Client: The target is LYR motif-containing protein 2 from Daphnia, and the binder is a 72-residue minibinder.

Target sequence: MSSRIPKKVLTLKQFMLRQEVLNLYREVLRTAQKLDGDQKSEIIKWARSDFETHRSQTNEETIRGLLINGRQMVKELQSTIKKTM

Starting design: SRLEEFFVSLSDREAAALFAYYQFAAQGASFEEVLEAVPDDIAEDVRAVYRRFKELGDEEELFEILREIADQ

Folding the sequences together gives this model.
């Protein structure tokens, strides 16, 4: 039983921080669902690329700055979508 | 895609359970080993979300996305 316990175990803070990252991605998906298929695919592709570029960041302050910026970008996208509807 | 719709369909609590399962499974833990490693209330969430993702049938792509987005 215990011999199968993973070698790397995240602290609660690290786990919760990565949950915030995952939830931001899910918010991007929800927002992109309001767009046409080509625009939707392009936004999702760029988001995945951006997340992958920054995935090596382990510094909590840096990650929280990226989250703040990403949340702001999602809000701006949502606003833009509303104005064109 | 079905996988994008799956991610959108999860509550934040369900997404956390999925990621917890992924963390252990990516290091080789079986489903049963994950259930033994987490508190009982989290284990119930893991059971529920595991059932849903197994029906999806795209486990490898799901893990690839979780690795790209949230794993170091």
């Amino acid at each position: 039983m215990s011999s199968r316990i993973p070698k790397k175990v995240l602290t609660l803070k690290q786990f919760m921080l990565r949950q915030e990252v995952l939830n931001l991605y899910r918010e991007v998906l929800r927002t992109a669902q309001k767009l046409d298929g080509d625009q939707k695919s392009e936004i999702i592709k760029w988001a995945r690329s951006d997340f992958e570029t920054h995935r090596s960041q382990t510094n909590e302050e840096t990650i929280r700055g990226l989250l703040i910026n990403g949340r702001q970008m999602v809000k701006e996208l949502q606003s833009t979508i509303k104005k064109t509807m | 895609s079905r996988l994008e719709e799956f991610f959108v369909s999860l509550s934040d609590r369900e997404a956390a359970a999925l990621f917890a399962y992924y963390q252990f499974a990516a290091q080789g833990a079986s489903f049963e080993e994950v259930l033994e490693a987490v508190p009982d209330d989290i284990a119930e969430d893991v059971r529920a979300v595991y059932r849903r993702f197994k029906e999806l049938g795209d486990e490898e792509e799901l893990f690839e996305i979780l690795r790209e987005i949230a794993d170091q």

How does the binder sit?

Consultant: Its first helix lays Phe7 and Val8 against target Leu29. Its second puts Phe19 against target Phe15 and Arg18. Its fifth sets Ile65, Leu66 and Ile69 into a hydrophobic patch around target Leu22, Tyr25 and Phe51, and several acidic side chains pair with target arginines. All structures and effects on binding here are computed predictions, not measurements.

Client: What about Glu5→Asp with Glu68→Gln? Glu5 grazes target Gln33, while Glu68 forms a salt bridge with target Arg48 and rests against Glu52.

Consultant: Predicted affinity decreases, so the start remains the working design. Asp5 hydrogen-bonds to target Gln33, and Gln68 meets target Phe51 and hydrogen-bonds to Glu52. Losing the salt bridge may outweigh these gains, though the two mutations are not separated.

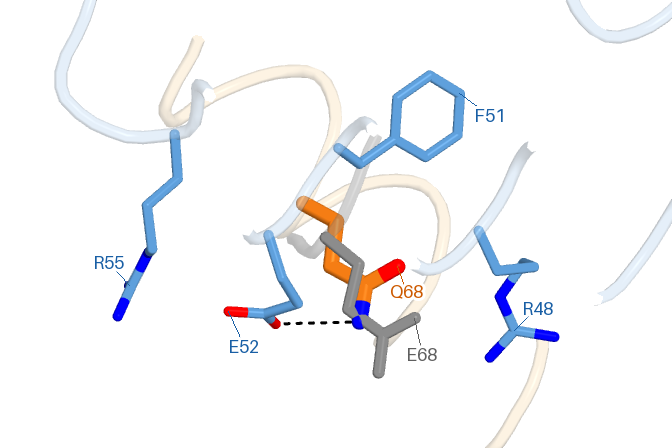
Glu68→Gln near target Arg48, Phe51, Glu52 and Arg55, with the old side chain gray, the new one orange and target residues blue. The close-ups each come from a single predicted structure, whose polar contacts are dashed; the description keeps to bonds found in a majority of the models.

Client: And Glu36→Leu with Ile65→Phe? Glu36 has no stable contact with the target, and Ile65 lies against target Tyr25 and Arg48.

Consultant: This pair is expected to reduce affinity greatly and is dropped. The binder can no longer be placed reliably. A phenyl ring may be too bulky at position 65, although an effect of Leu36 on the fold is also possible.

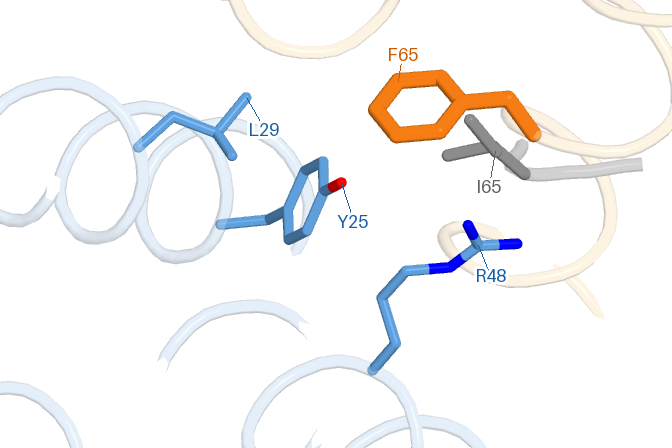
Ile65→Phe laid onto the earlier design's pose, with target Tyr25, Leu29 and Arg48.

Client: How about Phe7→Tyr with Asp71→Glu? Phe7 touches target Leu29 and Arg26, with a backbone hydrogen bond to the latter. Asp71 pairs with target Arg18, and its backbone bonds to Arg55.

Consultant: Predicted affinity decreases sharply, and neither mutation is kept. The pose becomes uncertain. Burying a hydroxyl in a hydrophobic contact could be costly, but the longer acid may contribute too.

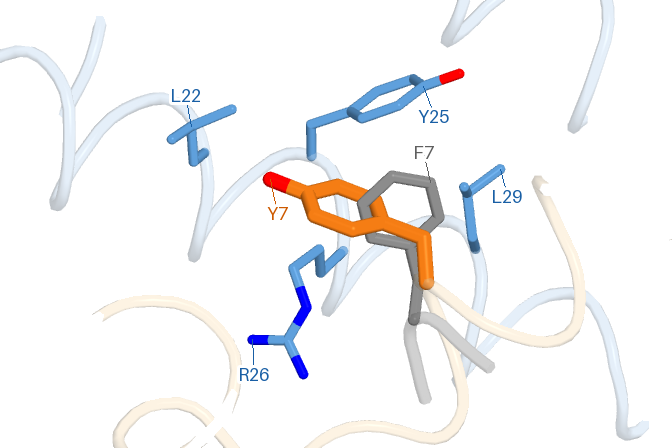
Phe7→Tyr with target Leu22, Tyr25, Arg26 and Leu29.

Client: What of Arg67→Tyr with Asp71→Gly? Both old residues hydrogen-bond to target Arg55 through their backbones. Arg67 also puts its positive charge near that arginine, and Asp71 pairs with target Arg18.

Consultant: Predicted affinity increases, and this becomes the working design. Tyr67 rests against target Arg55, while Gly71 only brushes target Arg18 and Arg55. Replacing charge repulsion with an aromatic contact plausibly outweighs the lost salt bridge, and glycine may also let the tail relax.

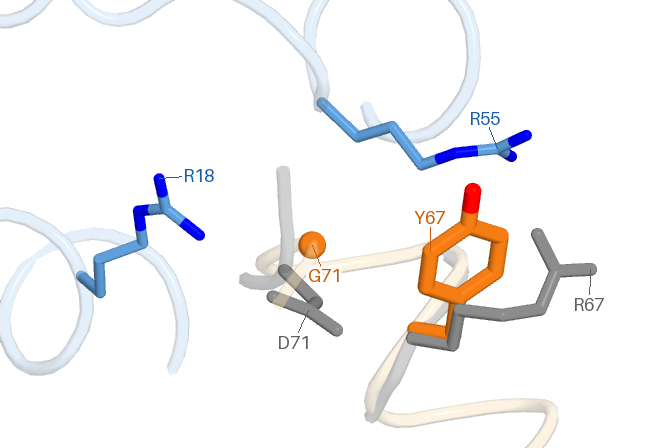
Arg67→Tyr and Asp71→Gly with target Arg18 and Arg55.

Client: And Glu68→Gln with Ile69→Asn? Glu68 pairs with target Arg48 and shares a backbone hydrogen bond with the like-charged Glu52. Ile69 sits among target Leu22, Tyr25, Arg48 and Phe51.

Consultant: These are expected to reduce affinity severely, so the working design stands. No dependable pose emerges. The likely cause is a polar amide in the hydrophobic patch, compounded by a lost charge pair.

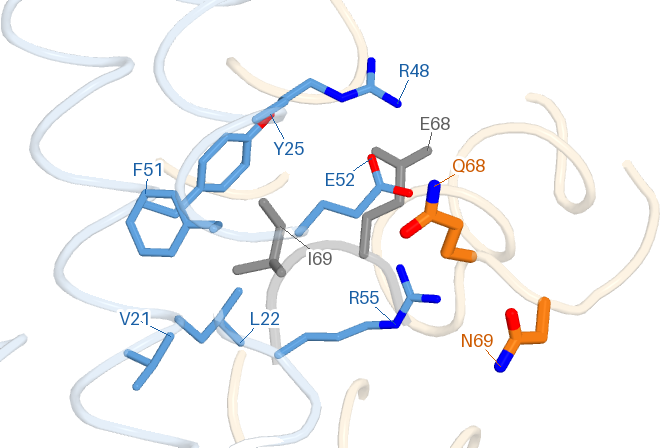
Glu68→Gln and Ile69→Asn laid onto the earlier design's pose, with target Leu22, Tyr25, Arg48 and Phe51.

Client: What happens with Phe19→Leu and Glu68→Asp? Phe19 touches target Phe15, Arg18 and Gln19, and Glu68 still pairs with target Arg48 beside Glu52.

Consultant: They are expected to enhance affinity, and both carry forward. Leu19 keeps the same neighbours, while Asp68 forms salt bridges with both target Arg48 and Arg55. The shorter acid seems well placed between the arginines, though leucine may share the credit.

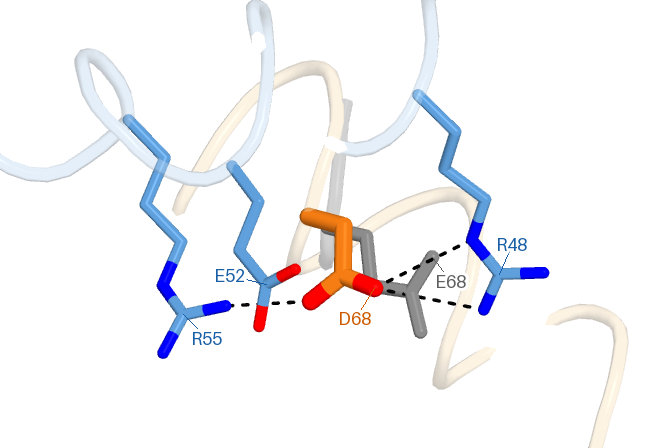
Glu68→Asp with target Arg48, Glu52 and Arg55.

Client: How about Ala16→Glu with Gln72→His? Ala16 touches target Gln19, and the backbone of Gln72 hydrogen-bonds to target Arg18.

Consultant: Predicted affinity decreases, so both are set aside. Glu16 additionally reaches target Phe15, and His72 adds a backbone bond to target Lys8. However, binder Glu4 loses target Ile44, and binder Leu66 loses target Leu22. A charge beside the phenyl ring may be unfavorable and shift the binder.

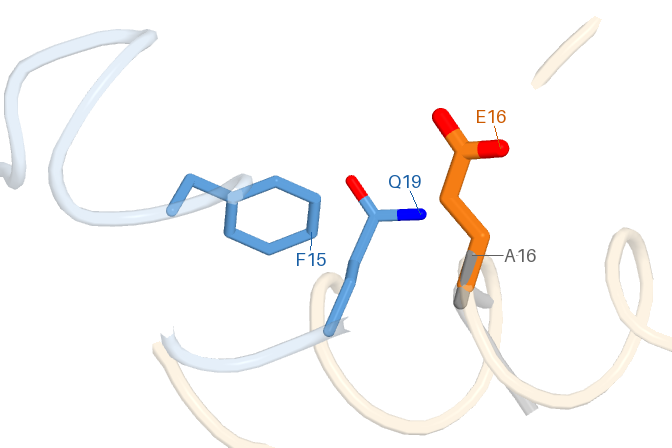
Ala16→Glu with target Phe15 and Gln19.

Client: And Glu5→Asp with Ala70→Val? Glu5 grazes target Gln33, and Ala70 makes a backbone hydrogen bond to target Arg18.

Consultant: Predicted affinity increases, and both join the working design. Asp5 hydrogen-bonds to target Gln33, and Val70 nestles against target Arg18 and Val21. Valine probably extends the hydrophobic contact. Asp5 also appears in an earlier, less favorable design, so its contribution is uncertain.

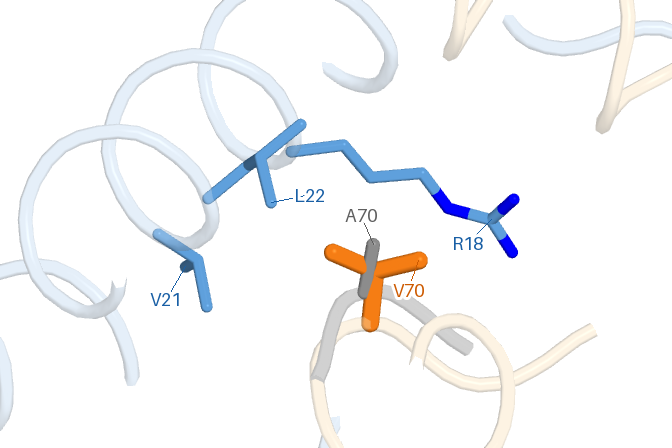
Ala70→Val with target Arg18, Val21 and Leu22.

Client: What about Ala15→Leu with Tyr67→Asp? Ala15 lies against target Arg26, and Tyr67 against target Arg55.

Consultant: The pair is expected to reduce affinity and is not kept. Leu15 spreads over target Leu22, Asn23 and Arg26, but binder Phe7 loses its contacts with target Leu22 and Arg26. Asp67 makes only a backbone bond to target Arg55. Crowding by leucine or loss of the ring could be responsible.

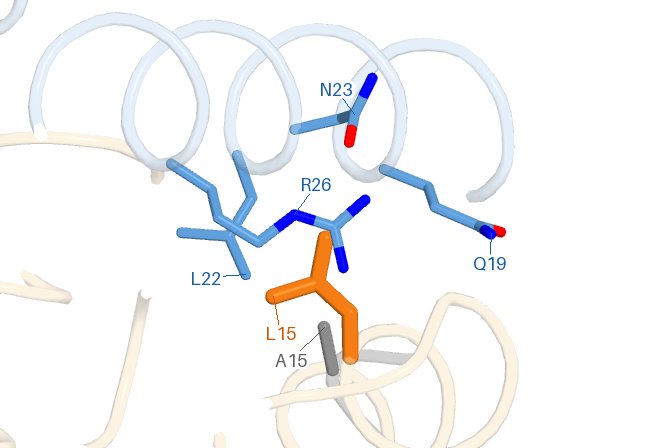
Ala15→Leu with target Gln19, Leu22, Asn23 and Arg26.

Client: And Phe24→Tyr with Ile69→Val? Phe24 touches target Pro6, and Ile69 now contacts target Val21, Tyr25, Arg48 and Phe51.

Consultant: Predicted affinity is about unchanged, and the working design stays. Tyr24 keeps target Pro6. Val69 retains only target Tyr25 and Phe51, while binder Val70 picks up target Leu22, which may compensate.

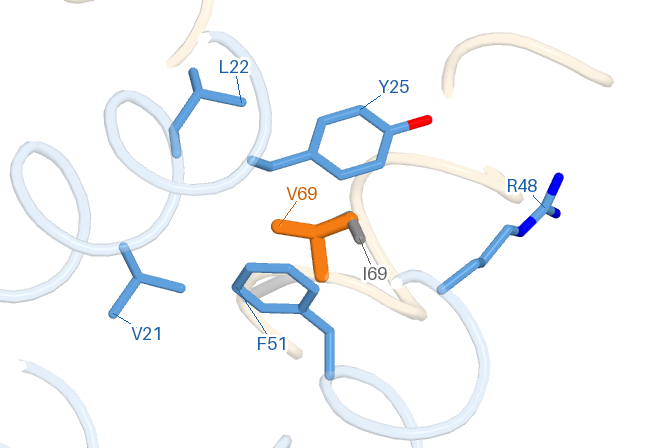
Ile69→Val with target Val21, Leu22, Tyr25, Arg48 and Phe51.

Client: What of Leu10→Trp with Asp68→Tyr? Binder Leu10 bonds through its backbone to target Arg26. Asp68 bridges target Arg48 and Arg55 and shares a backbone bond with Glu52.

Consultant: Predicted affinity decreases steeply, so neither is adopted. Trp10 keeps its backbone bond, but Tyr68 merely leans on target Glu52 and Arg55. Losing the salt bridges is the likeliest explanation, though tryptophan's bulk may add to it.

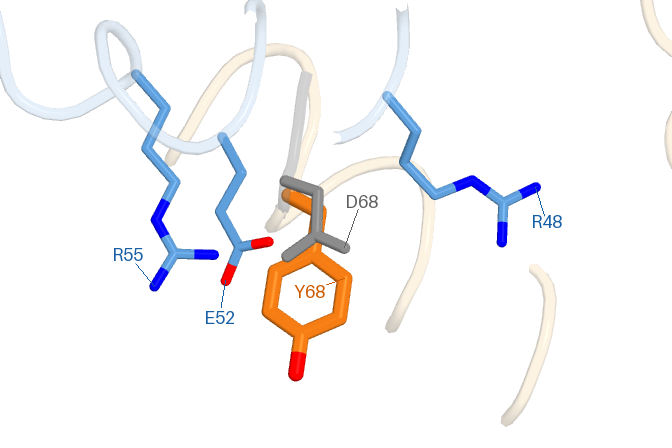
Asp68→Tyr with target Arg48, Glu52 and Arg55.

Client: How about Leu19→Phe with Glu36→Asp? Leu19 touches target Phe15, Arg18, Gln19 and Leu22, while Glu36 has no lasting partner on the target.

Consultant: This is expected to reduce affinity and is dropped. Phe19 gains target Leu10 but gives up Gln19 and Leu22. Since Asp36 also finds no partner, the result suggests that leucine fits position 19 better.

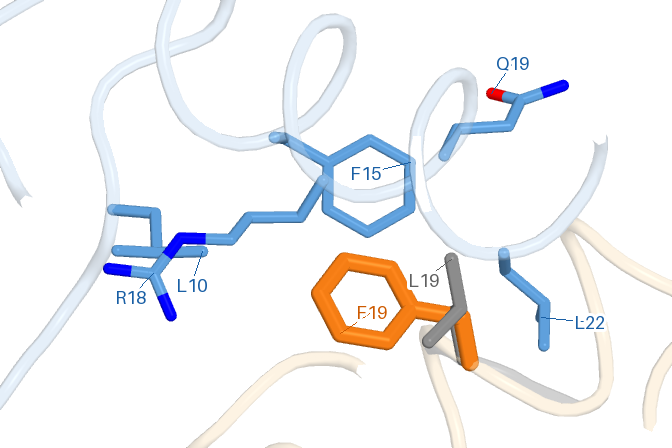
Leu19→Phe with target Leu10, Phe15, Arg18, Gln19 and Leu22.

Client: And Gln23→Phe with Gln72→Glu? Gln23 touches target Leu10, and the backbone of Gln72 bonds to target Lys8 and Arg18.

Consultant: Predicted affinity holds roughly steady, so nothing carries forward. Phe23 covers target Leu10, Phe15 and Arg18, while Glu72 only skims target Arg18. A gain and a loss may cancel, or both may matter little.

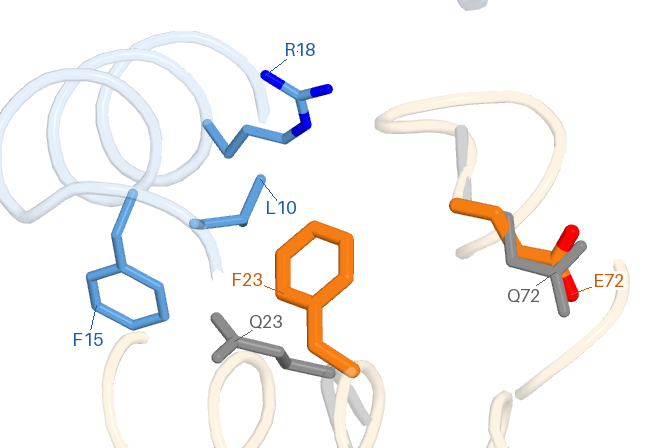
Gln23→Phe and Gln72→Glu with target Leu10, Phe15 and Arg18.

Client: What if Gln23→Phe comes with Ile69→Val? Gln23 again starts on target Leu10, and Ile69 among target Val21, Tyr25, Arg48 and Phe51.

Consultant: Little change in affinity is expected, and the working design stands. Phe23 makes the same broader contact, and Val69 keeps target Tyr25 and Phe51. Taken together, the Phe23 designs suggest that extra coverage there adds little.

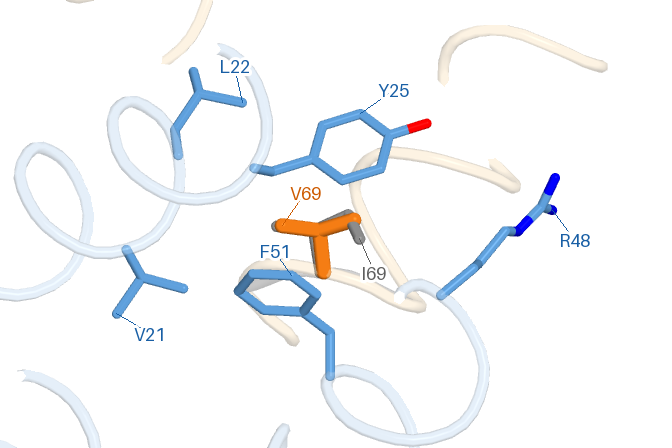
Ile69→Val beside target Val21, Leu22, Tyr25, Arg48 and Phe51.

Client: What about Phe7→Gly with Tyr67→Asp? Phe7 lies against target Leu22, Tyr25 and Leu29, with its backbone bonded to Arg26. Tyr67 rests on target Arg55.

Consultant: These are expected to reduce affinity greatly and are discarded. The binder has no trustworthy placement. The earlier Asp67 design keeps a pose, which points toward Gly7: it removes a large hydrophobic side chain and may loosen the helix.

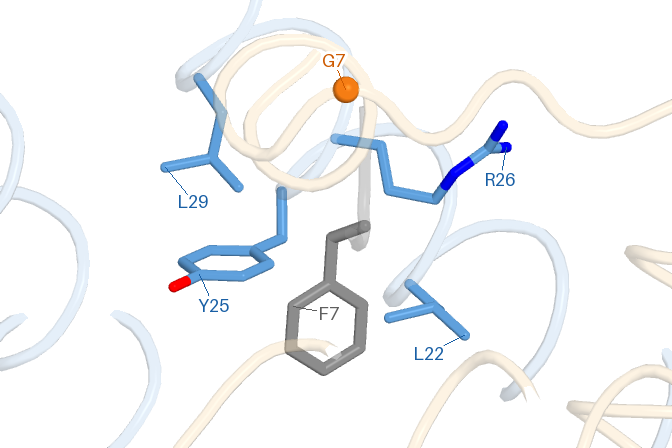
Phe7→Gly laid onto the earlier design's pose, with target Leu22, Tyr25, Arg26 and Leu29.

Client: And Ala20→Ser with Glu36→Arg? Ala20 touches target Phe15, and Glu36 has no regular target contact.

Consultant: Predicted affinity stays about level, and neither is taken up. Ser20 hardly reaches target Phe15, and Arg36 finds no steady partner, which probably explains why reversing its charge is tolerated.

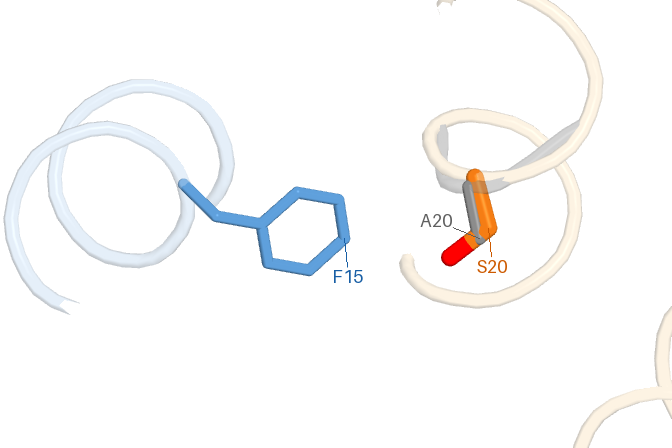
Ala20→Ser with target Phe15.

Client: How about Phe24→Leu with Ile69→Val? Phe24 sits on target Pro6, and Ile69 in the patch around target Tyr25 and Phe51.

Consultant: Affinity is expected to be much the same, leaving the working design in place. Leu24 still meets target Pro6, and Val69 both target rings. Position 24 apparently does not need to be aromatic.

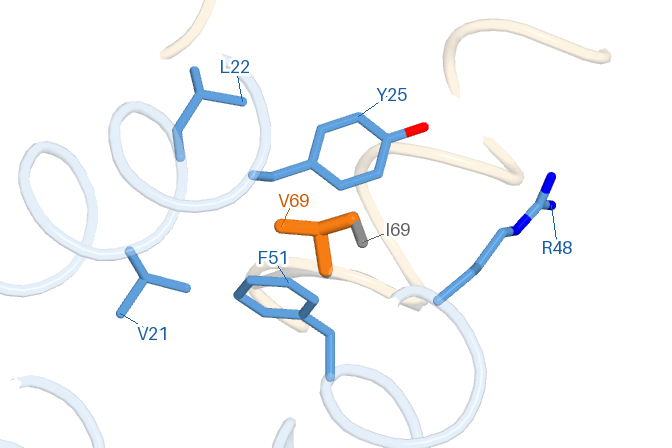
Ile69→Val near target Val21, Leu22, Tyr25, Arg48 and Phe51.

Client: What of Glu4→Gln with Asp12→Ala? Glu4 lies against target Leu29 and Ile44, and Asp12 forms a salt bridge with target Arg26.

Consultant: Predicted affinity is essentially unchanged, so neither is kept. Gln4 retains only target Leu29, and Ala12 scarcely meets target Arg26. This salt bridge seems dispensable, perhaps because water competes for its charges.

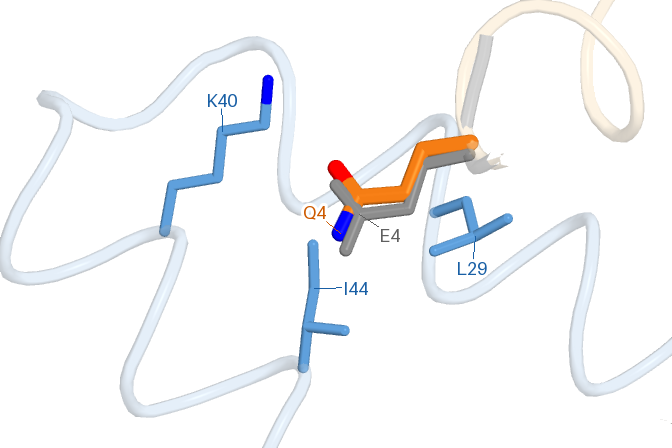
Glu4→Gln with target Leu29, Lys40 and Ile44.

Client: And Glu4→Val with Tyr67→Leu? Glu4 touches target Leu29 and Ile44, and Tyr67 touches target Arg55.

Consultant: There is no clear shift in predicted affinity, and the working design stays. Val4 contacts target Leu29, Gln33 and Ile44, and Leu67 rests on target Arg55. Packing appears sufficient at both positions, without the acid or the ring.

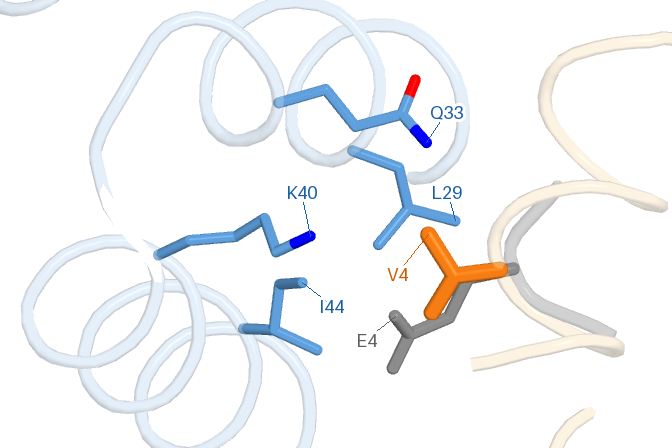
Glu4→Val with target Leu29, Gln33, Lys40 and Ile44.

Client: Which design is best overall?

Consultant: The one carrying Glu5→Asp, Phe19→Leu, Arg67→Tyr, Glu68→Asp, Ala70→Val and Asp71→Gly. Its predicted affinity is far higher than the starting design's, and its interface is modelled with confidence.

Final design: SRLEDFFVSLSDREAAALLAYYQFAAQGASFEEVLEAVPDDIAEDVRAVYRRFKELGDEEELFEILYDIVGQ

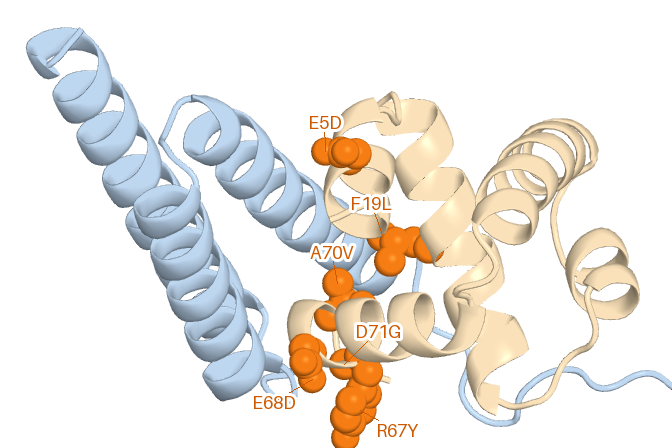
The whole final complex, with the target pale blue, the binder pale orange and side chains that differ from the start as orange spheres.

Client: What does this target want from a binder?

Consultant: The predictions favor a hydrophobic centre with a well-placed acid beside it, though paired mutations make each position's role an inference. Binder Phe7 covers target Leu22, Tyr25 and Leu29. Binder Ile65, Leu66, Ile69 and Val70 supply aliphatic side chains around target Val21, Leu22, Tyr25 and Phe51, with valine tolerated at 69. Leucine is preferred to phenylalanine at binder position 19. Position 68 favors aspartate, which reaches target Arg48 and Arg55, while 67 favors an uncharged packing residue such as tyrosine or leucine.

The predictions disfavor designs that remove the binder's charge at 68, make 69 polar, put phenylalanine at 65, or replace Phe7 with glycine or tyrosine. Alanine looks the safer choice at 15 and 16. Binder positions 4, 12, 20, 23 and 24 tolerate the substitutions tried, and added contacts alone do not reliably increase predicted affinity.